Minibinder variants against a UPF0033 domain-containing protein

The starting design is an 85-residue minibinder that lays two helices against a UPF0033 domain-containing protein from Chloroflexota. None of these binders has been made or assayed, and all structures and binding effects are computed.

Target sequence: MNTPIFPDATLDLGEKGCGQLVMEIMFAMREMTAGQTLLVTAYDPAAAGDIAAWCRMTGNTLMQTISNAPAKQFLLQKGQ

Starting design: NLVRRWFKEFKKEWVPGLKMLIEEPKEQGQSKKEVMDYLYSLVRRELRRDLKKYLGEGSVIDEKDIEEMAEEVMKILKKYWDRLQ

Folding the sequences together gives this model.
């Protein structure tokens, strides 16, 4: 049931959204190499959509979405 | 006017980061149209959110102003896209 997640990096966005959310993720992932994972915590209801779009456009992968009310967590993998 | 002065500061704050947001998608070969459509949506939402904070709760925001300002930002980003190697 509870598979532990051991990401290479973590990012807590708090209530950040829109452009700020996407920029913070971009800055974090610029420090990463292909295959490394980032666990993002976000409270903005629009985060799922924005993160999914960002991943599509950058070739990164949204591997998993985890509900930890009141937040959601997103496991991203840096692409090539 | 007050909104235009605010917008000058908005551009200073946001344009450098928005230019950086273009770089990886272009490097990855993504469509200019798809990237710019996404950024337009993002910029409009950010402009509206930030302007409302600046003007205060209960203020009436003219959506024509939002559209004009977003188009100005997008003009900068489209030019930057074309100049990127």
């Amino acid at each position: 049931m509870n598979t532990p997640i051991f990401p290479d990096a973590t990012l807590d966005l708090g209530e950040k959204g829109c452009g700020q959310l996407v920029m913070e993720i971009m800055f974090a992932m610029r420090e990463m190499t292909a295959g490394q994972t980032l666990l993002v915590t976000a409270y903005d209801p629009a985060a799922a959509g924005d993160i999914a779009a960002w991943c599509r456009m950058t070739g990164n992968t949204l591997m998993q979405t985890i509900s930890n009310a009141p937040a959601k967590q997103f496991l991203l993998q840096k692409g090539q | 006017n007050l909104v235009r002065r605010w917008f000058k500061e908005f551009k200073k704050e946001w344009v450098p980061g928005l230019k950086m947001l273009i770089e990886e998608p272009k490097e990855q070969g993504q469509s200019k149209k798809e990237v710019m459509d996404y950024l337009y949506s993002l910029v409009r939402r950010e402009l509206r959110r930030d302007l409302k904070k600046y003007l205060g709760e209960g203020s009436v925001i003219d959506e024509k102003d939002i559209e004009e300002m977003a188009e100005e930002v997008m003009k900068i980003l489209k030019k930057y896209w074309d100049r990127l190697q």

On the binder's first helix, Trp14, Leu18, Met20 and Leu21 cover a largely hydrophobic patch around target Met23 and Met26, while Glu23 pairs with target Arg30. Binder Pro25, Gln30, Val35 and Tyr38 gather around target Met57. Further along the second helix, Leu42, Arg45 and Glu46 face the region of target Cys18, Gly19 and Asp50. Each variant mutates the working design, meaning the best binder so far, and is compared with it.

Leu21 to Tyr is expected to reduce affinity sharply. The leucine sits among target Val22, Met23 and Met26, and with tyrosine the binder has no reliable modelled placement. A large ring with a polar tip probably fits this hydrophobic spot poorly.

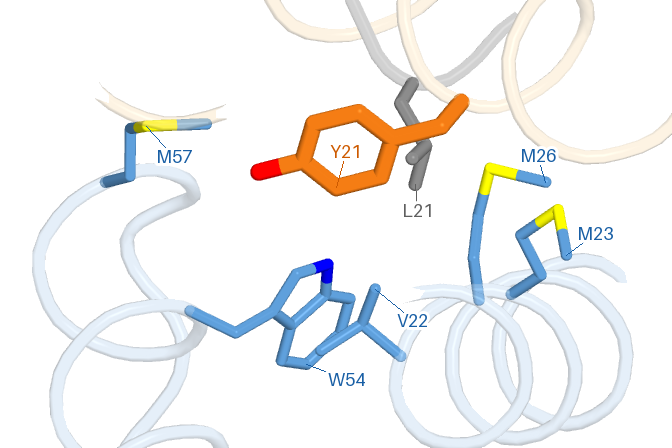
Binder Leu21 to Tyr beside target Val22, Met23, Met26 and Trp54, with the old side chain gray, the new one orange and target residues blue. Dashes in these pictures mark polar contacts in a single prediction; the discussion ignores those that don't recur across predictions.

Arg45 to His lowers the expected affinity. Arginine forms a salt bridge with target Asp50, which the shorter, mostly uncharged histidine is unlikely to replace. The variant's binding mode is uncertain, and the starting design stays.

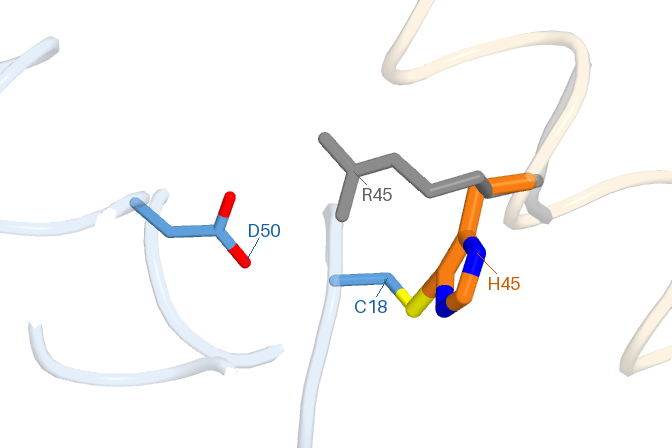
Binder Arg45 to His, with target Cys18 and Asp50.

Together, Asn1 to Ser, Glu24 to Asp and Gln28 to Arg are expected to enhance affinity greatly. Position 1 makes no lasting target contact in either form, and position 24 stays against target Thr58. Where Gln28 only grazes target Thr58 and Gln80, arginine hydrogen-bonds to both backbones and rests against Thr58 and Gly59. Elsewhere, binder Tyr38 gains contact with target Trp54 and a hydrogen bond to the Asp50 backbone, and binder Glu46 gains one to the target Gln20 backbone. Arginine's reach is a plausible contributor, but this variant cannot separate the mutations. All three enter the working design.

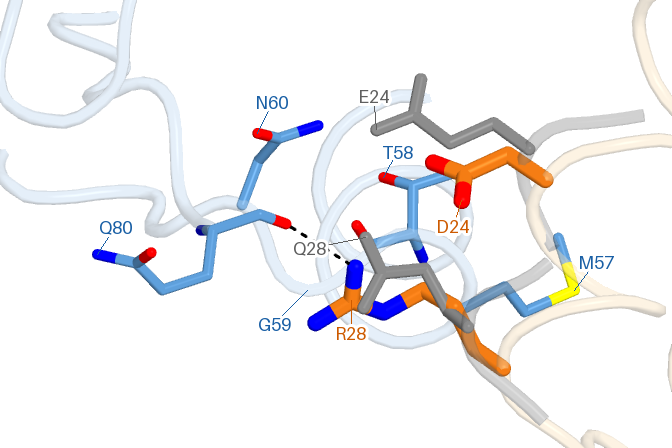
Binder Gln28 to Arg and Glu24 to Asp, with target Met57, Thr58, Gly59 and Gln80.

Combining Gln30 to Gly, Glu34 to His and Glu46 to Phe is expected to reduce affinity severely. In the working design, Gln30 lies against target Met57, Glu34 brushes it, and Glu46 touches target Cys18 while hydrogen-bonding to the backbone of Gly19 and Gln20. The variant cannot be placed with confidence, and no single mutation can be blamed.

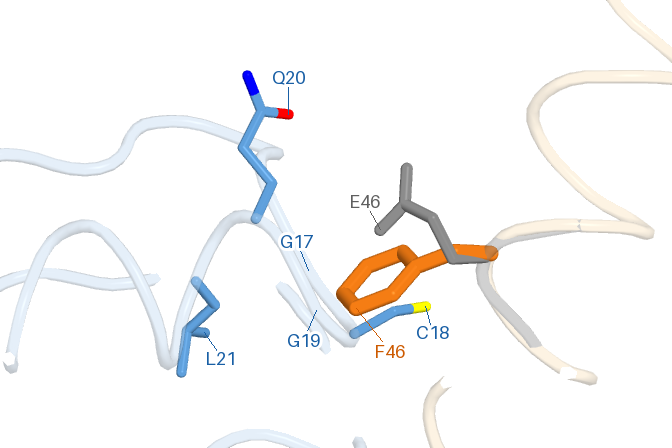
Binder Glu46 to Phe, laid onto the earlier design's pose, with target Gly17, Cys18, Gly19 and Gln20.

Glu46 to Gly is expected to enhance affinity and is carried forward. Glycine gives up the hydrogen bonds to target Gly19 and Gln20, keeping only faint contact with Cys18. Binder Leu42 now reaches target Asp50, while binder Trp14 and Leu18 draw away from target Gln20 and Met23, respectively. These contacts do not readily explain the gain.

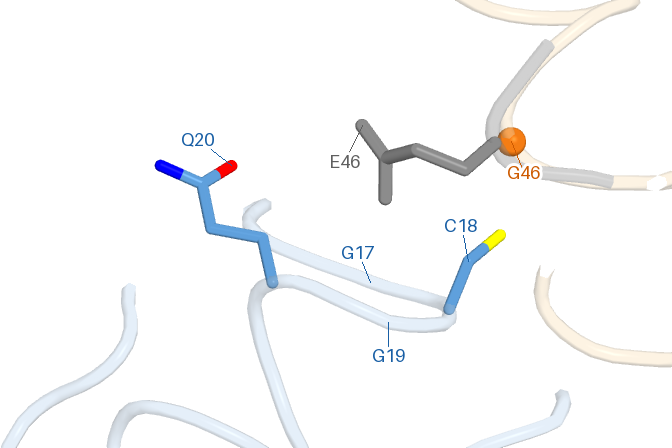
Binder Glu46 to Gly, with target Gly17, Cys18, Gly19 and Gln20.

With Leu21 to Ala, a large reduction in affinity is expected. Alanine leaves target Val22 and Met23 and hardly reaches Met26, which suggests that a methyl group underfills the site. Binder Arg28, Tyr38 and Leu42 lose contacts too, so the leucine may help seat the wider interface.

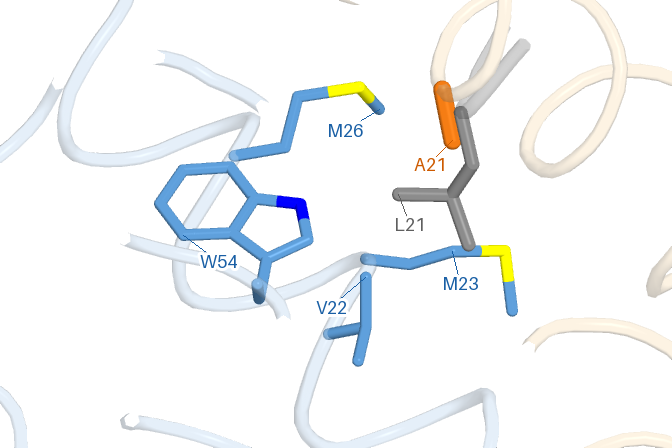
Binder Leu21 to Ala, with target Val22, Met23, Met26 and Trp54.

Asp24 to Glu leaves the expected affinity essentially unchanged. Either acid lies against target Thr58, and the working design keeps Asp24. Because this reverses one part of the earlier triple mutation, and position 1 has no stable target contact, Arg28 becomes the likeliest source of that gain.

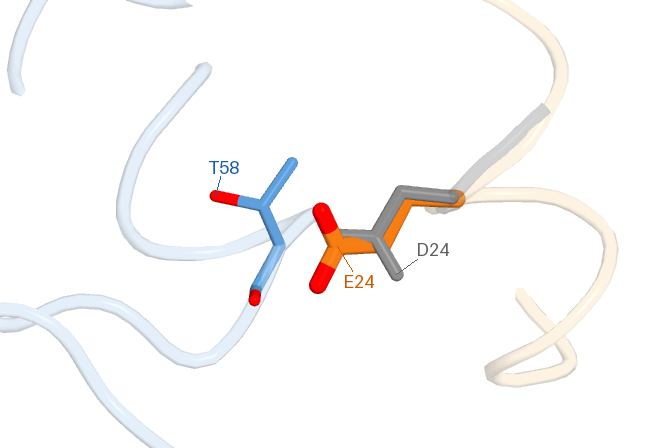
Binder Asp24 to Glu, with target Thr58.

Pro25 to Ala is expected to reduce affinity by a wide margin. The proline ring fits against target Met57 and Thr58, whereas alanine holds no consistent contact, and binder Leu21 comes away from target Val22 and Met23. New polar interactions, including a salt bridge from binder Asp24 to target Arg30, apparently fail to compensate. Alanine is ordinarily the better helix former, but here proline may supply both a contact surface and a useful local shape.

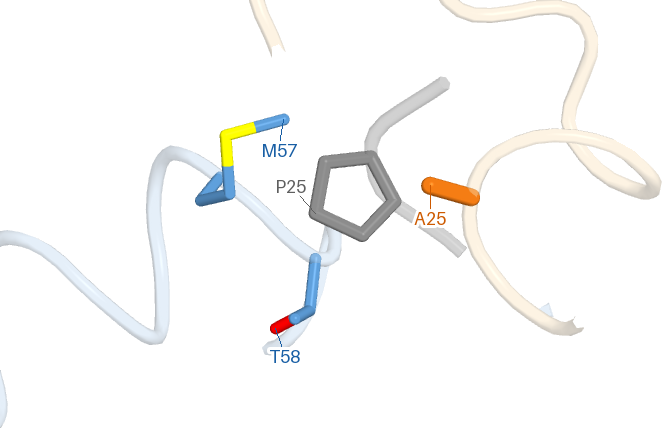
Binder Pro25 to Ala, with target Met57 and Thr58.

For Arg28 to His, the prediction is reduced affinity. Histidine keeps the contact and backbone hydrogen bond with target Thr58 but loses the bond to Gln80, probably because it is too short to span both. Binder Asp24 again pairs with target Arg30 without making up the difference.

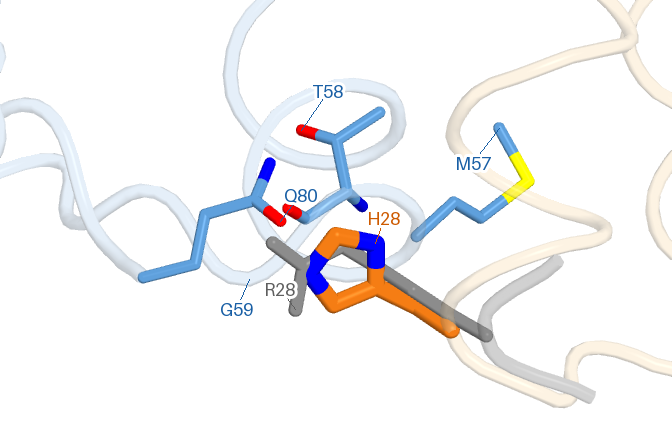
Binder Arg28 to His, with target Met57, Thr58, Gly59 and Gln80.

Tyr38 to Val brings a steep fall in expected affinity. Tyrosine lies across target Asp50, Ala53, Trp54 and Met57 and hydrogen-bonds to the Asp50 backbone. With valine the binder shifts, and position 38 meets target Gln20 instead. The long aromatic side chain appears to hold the second helix in position.

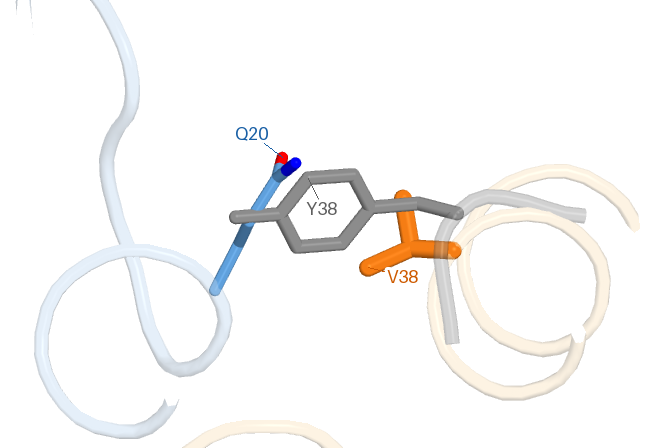
Binder Tyr38 to Val near target Gln20, with the old binder laid onto the new pose.

A variant carrying Leu21 to Val, Leu42 to Phe and Arg49 to Trp is expected to have much lower affinity. Beforehand, Leu21 occupies its hydrophobic site, Leu42 contacts target Cys18, Gly19, Val22 and Asp50, and Arg49 hydrogen-bonds to the backbone of target Glu15. Afterwards no dependable arrangement of the complex emerges, and any of the mutations could be responsible.

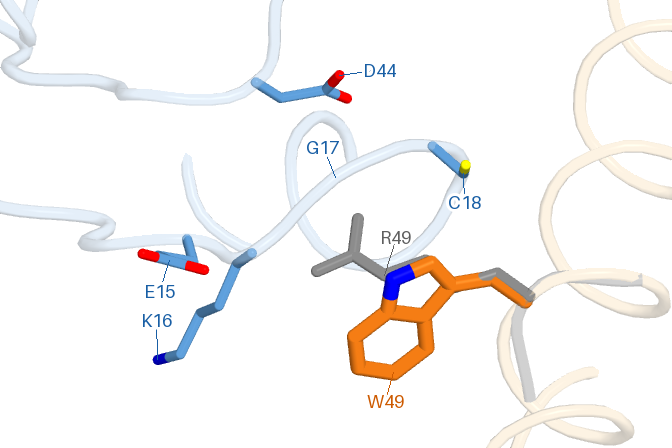
Binder Arg49 to Trp, laid onto the earlier design's pose, with target Glu15, Lys16, Cys18 and Asp44.

On its own, Arg49 to Tyr is expected to reduce affinity strongly. Tyrosine trades the hydrogen bond with target Glu15 for contact with Cys18, and binder Leu42 loses its hold on target Cys18 and Val22. With target Glu15 and Asp44 nearby, a flexible, positive side chain probably suits these loops better than a rigid aromatic one.

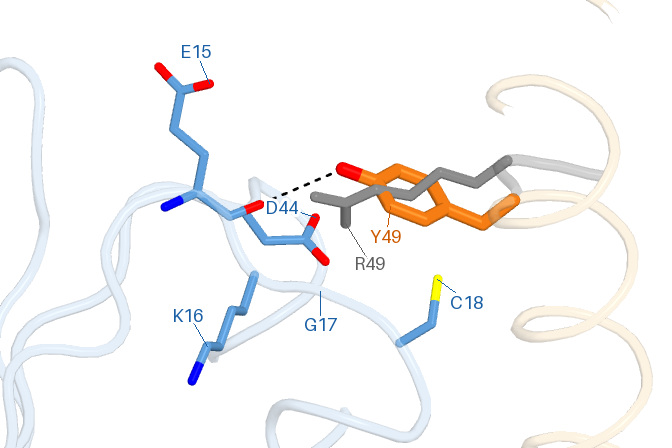
Binder Arg49 to Tyr, with target Glu15, Lys16, Cys18 and Asp44.

Leu18 to Tyr is expected to enhance affinity, and it joins the working design. Leucine only skims target Met23, while tyrosine settles against both Gly19 and Met23. Since glycine has no side chain, it may leave a shallow space that suits a flat ring. Binder Leu21 and Pro25 also gain contact with target Trp54, and binder Trp14 exchanges target Gly19 for Gln20.

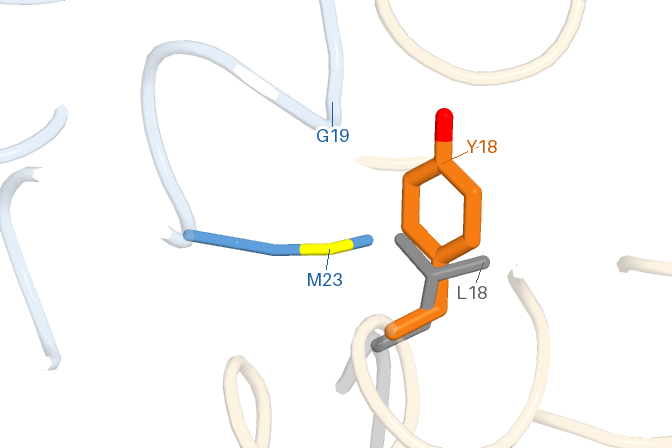
Binder Leu18 to Tyr, with target Gly19 and Met23.

Changing Tyr38 to Asn is expected to reduce affinity heavily. The binder's position becomes uncertain without the ring that spans target Asp50, Ala53, Trp54 and Met57. Asparagine can form hydrogen bonds, but like valine it lacks tyrosine's reach and broad surface, a likely reason for both results.

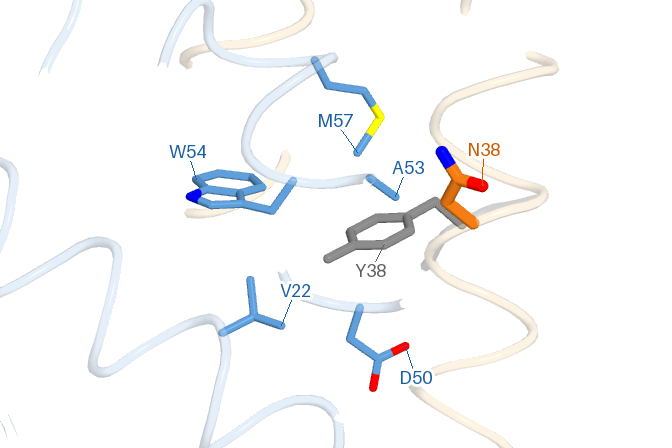
Binder Tyr38 to Asn, laid onto the earlier design's pose, with target Asp50, Ala53, Trp54 and Met57.

Asp24 to Thr is predicted to be about neutral for affinity. Threonine keeps the contact with target Thr58, although binder Arg28 loses its hydrogen bond to target Gln80. A negative charge therefore seems unnecessary at position 24, and the Gln80 bond alone may not explain arginine's advantage over histidine at position 28. Asp24 stays.

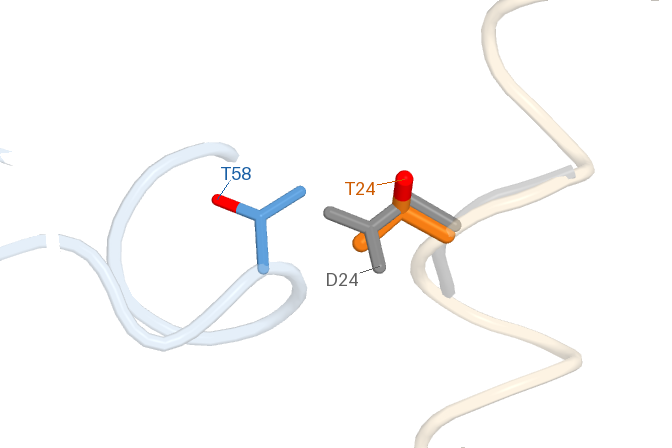
Binder Asp24 to Thr, with target Thr58.

From Leu21 to Gln, a major loss of affinity is expected. Leucine now nestles among target Val22, Met23, Met26 and Trp54. Glutamine still touches the methionines and hydrogen-bonds to Trp54 and the Val22 backbone, but these bonds probably do not repay the cost of taking an amide out of water. Binder Pro25 also leaves target Trp54, and binder Arg28 loses its hydrogen bonds to the target backbone.

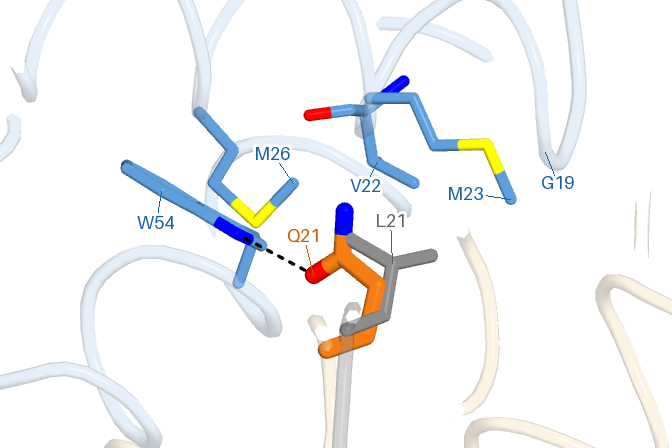
Binder Leu21 to Gln, with target Val22, Met23, Met26 and Trp54.

The best design overall carries Asn1 to Ser, Leu18 to Tyr, Glu24 to Asp, Gln28 to Arg and Glu46 to Gly. Its interface is modelled with confidence, and its expected affinity is far above that of the starting design.

Final design: SLVRRWFKEFKKEWVPGYKMLIEDPKERGQSKKEVMDYLYSLVRRGLRRDLKKYLGEGSVIDEKDIEEMAEEVMKILKKYWDRLQ

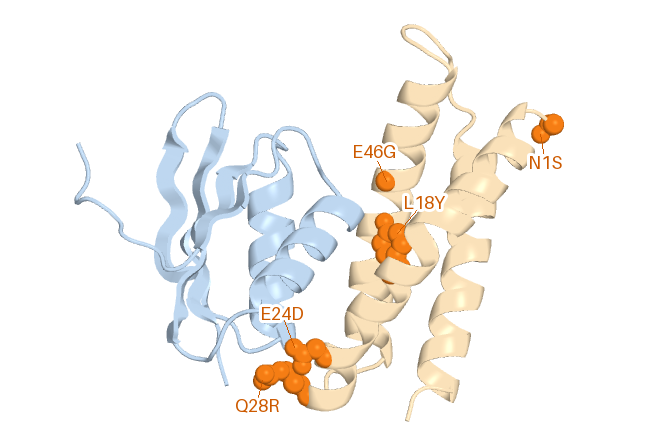
The whole final complex, with the target pale blue, the binder pale orange and side chains that differ from the start as orange spheres.

Against this target, the predictions favor an interface built on binder Leu21, Pro25 and Tyr38. Position 21 calls for a medium-sized aliphatic side chain among target Val22, Met23, Met26 and Trp54. Position 25 does better with proline than alanine against target Met57 and Thr58, and position 38 suits a long aromatic that can hydrogen-bond to the target Asp50 backbone. Tyrosine at position 18 extends this core over target Gly19 and Met23.

Around the core, the predictions favor arginines: position 28 for the backbone of target Thr58 and Gln80, position 45 for target Asp50, and position 49 for the target Glu15 backbone and, in the final complex, a salt bridge with Asp44. Binder position 46 fares better with glycine than glutamate, while position 24 accepts aspartate, glutamate or threonine. The changes to avoid are a smaller, bulkier or polar residue at 21, alanine at 25, a short side chain at 38, and shorter or aromatic replacements for the arginines.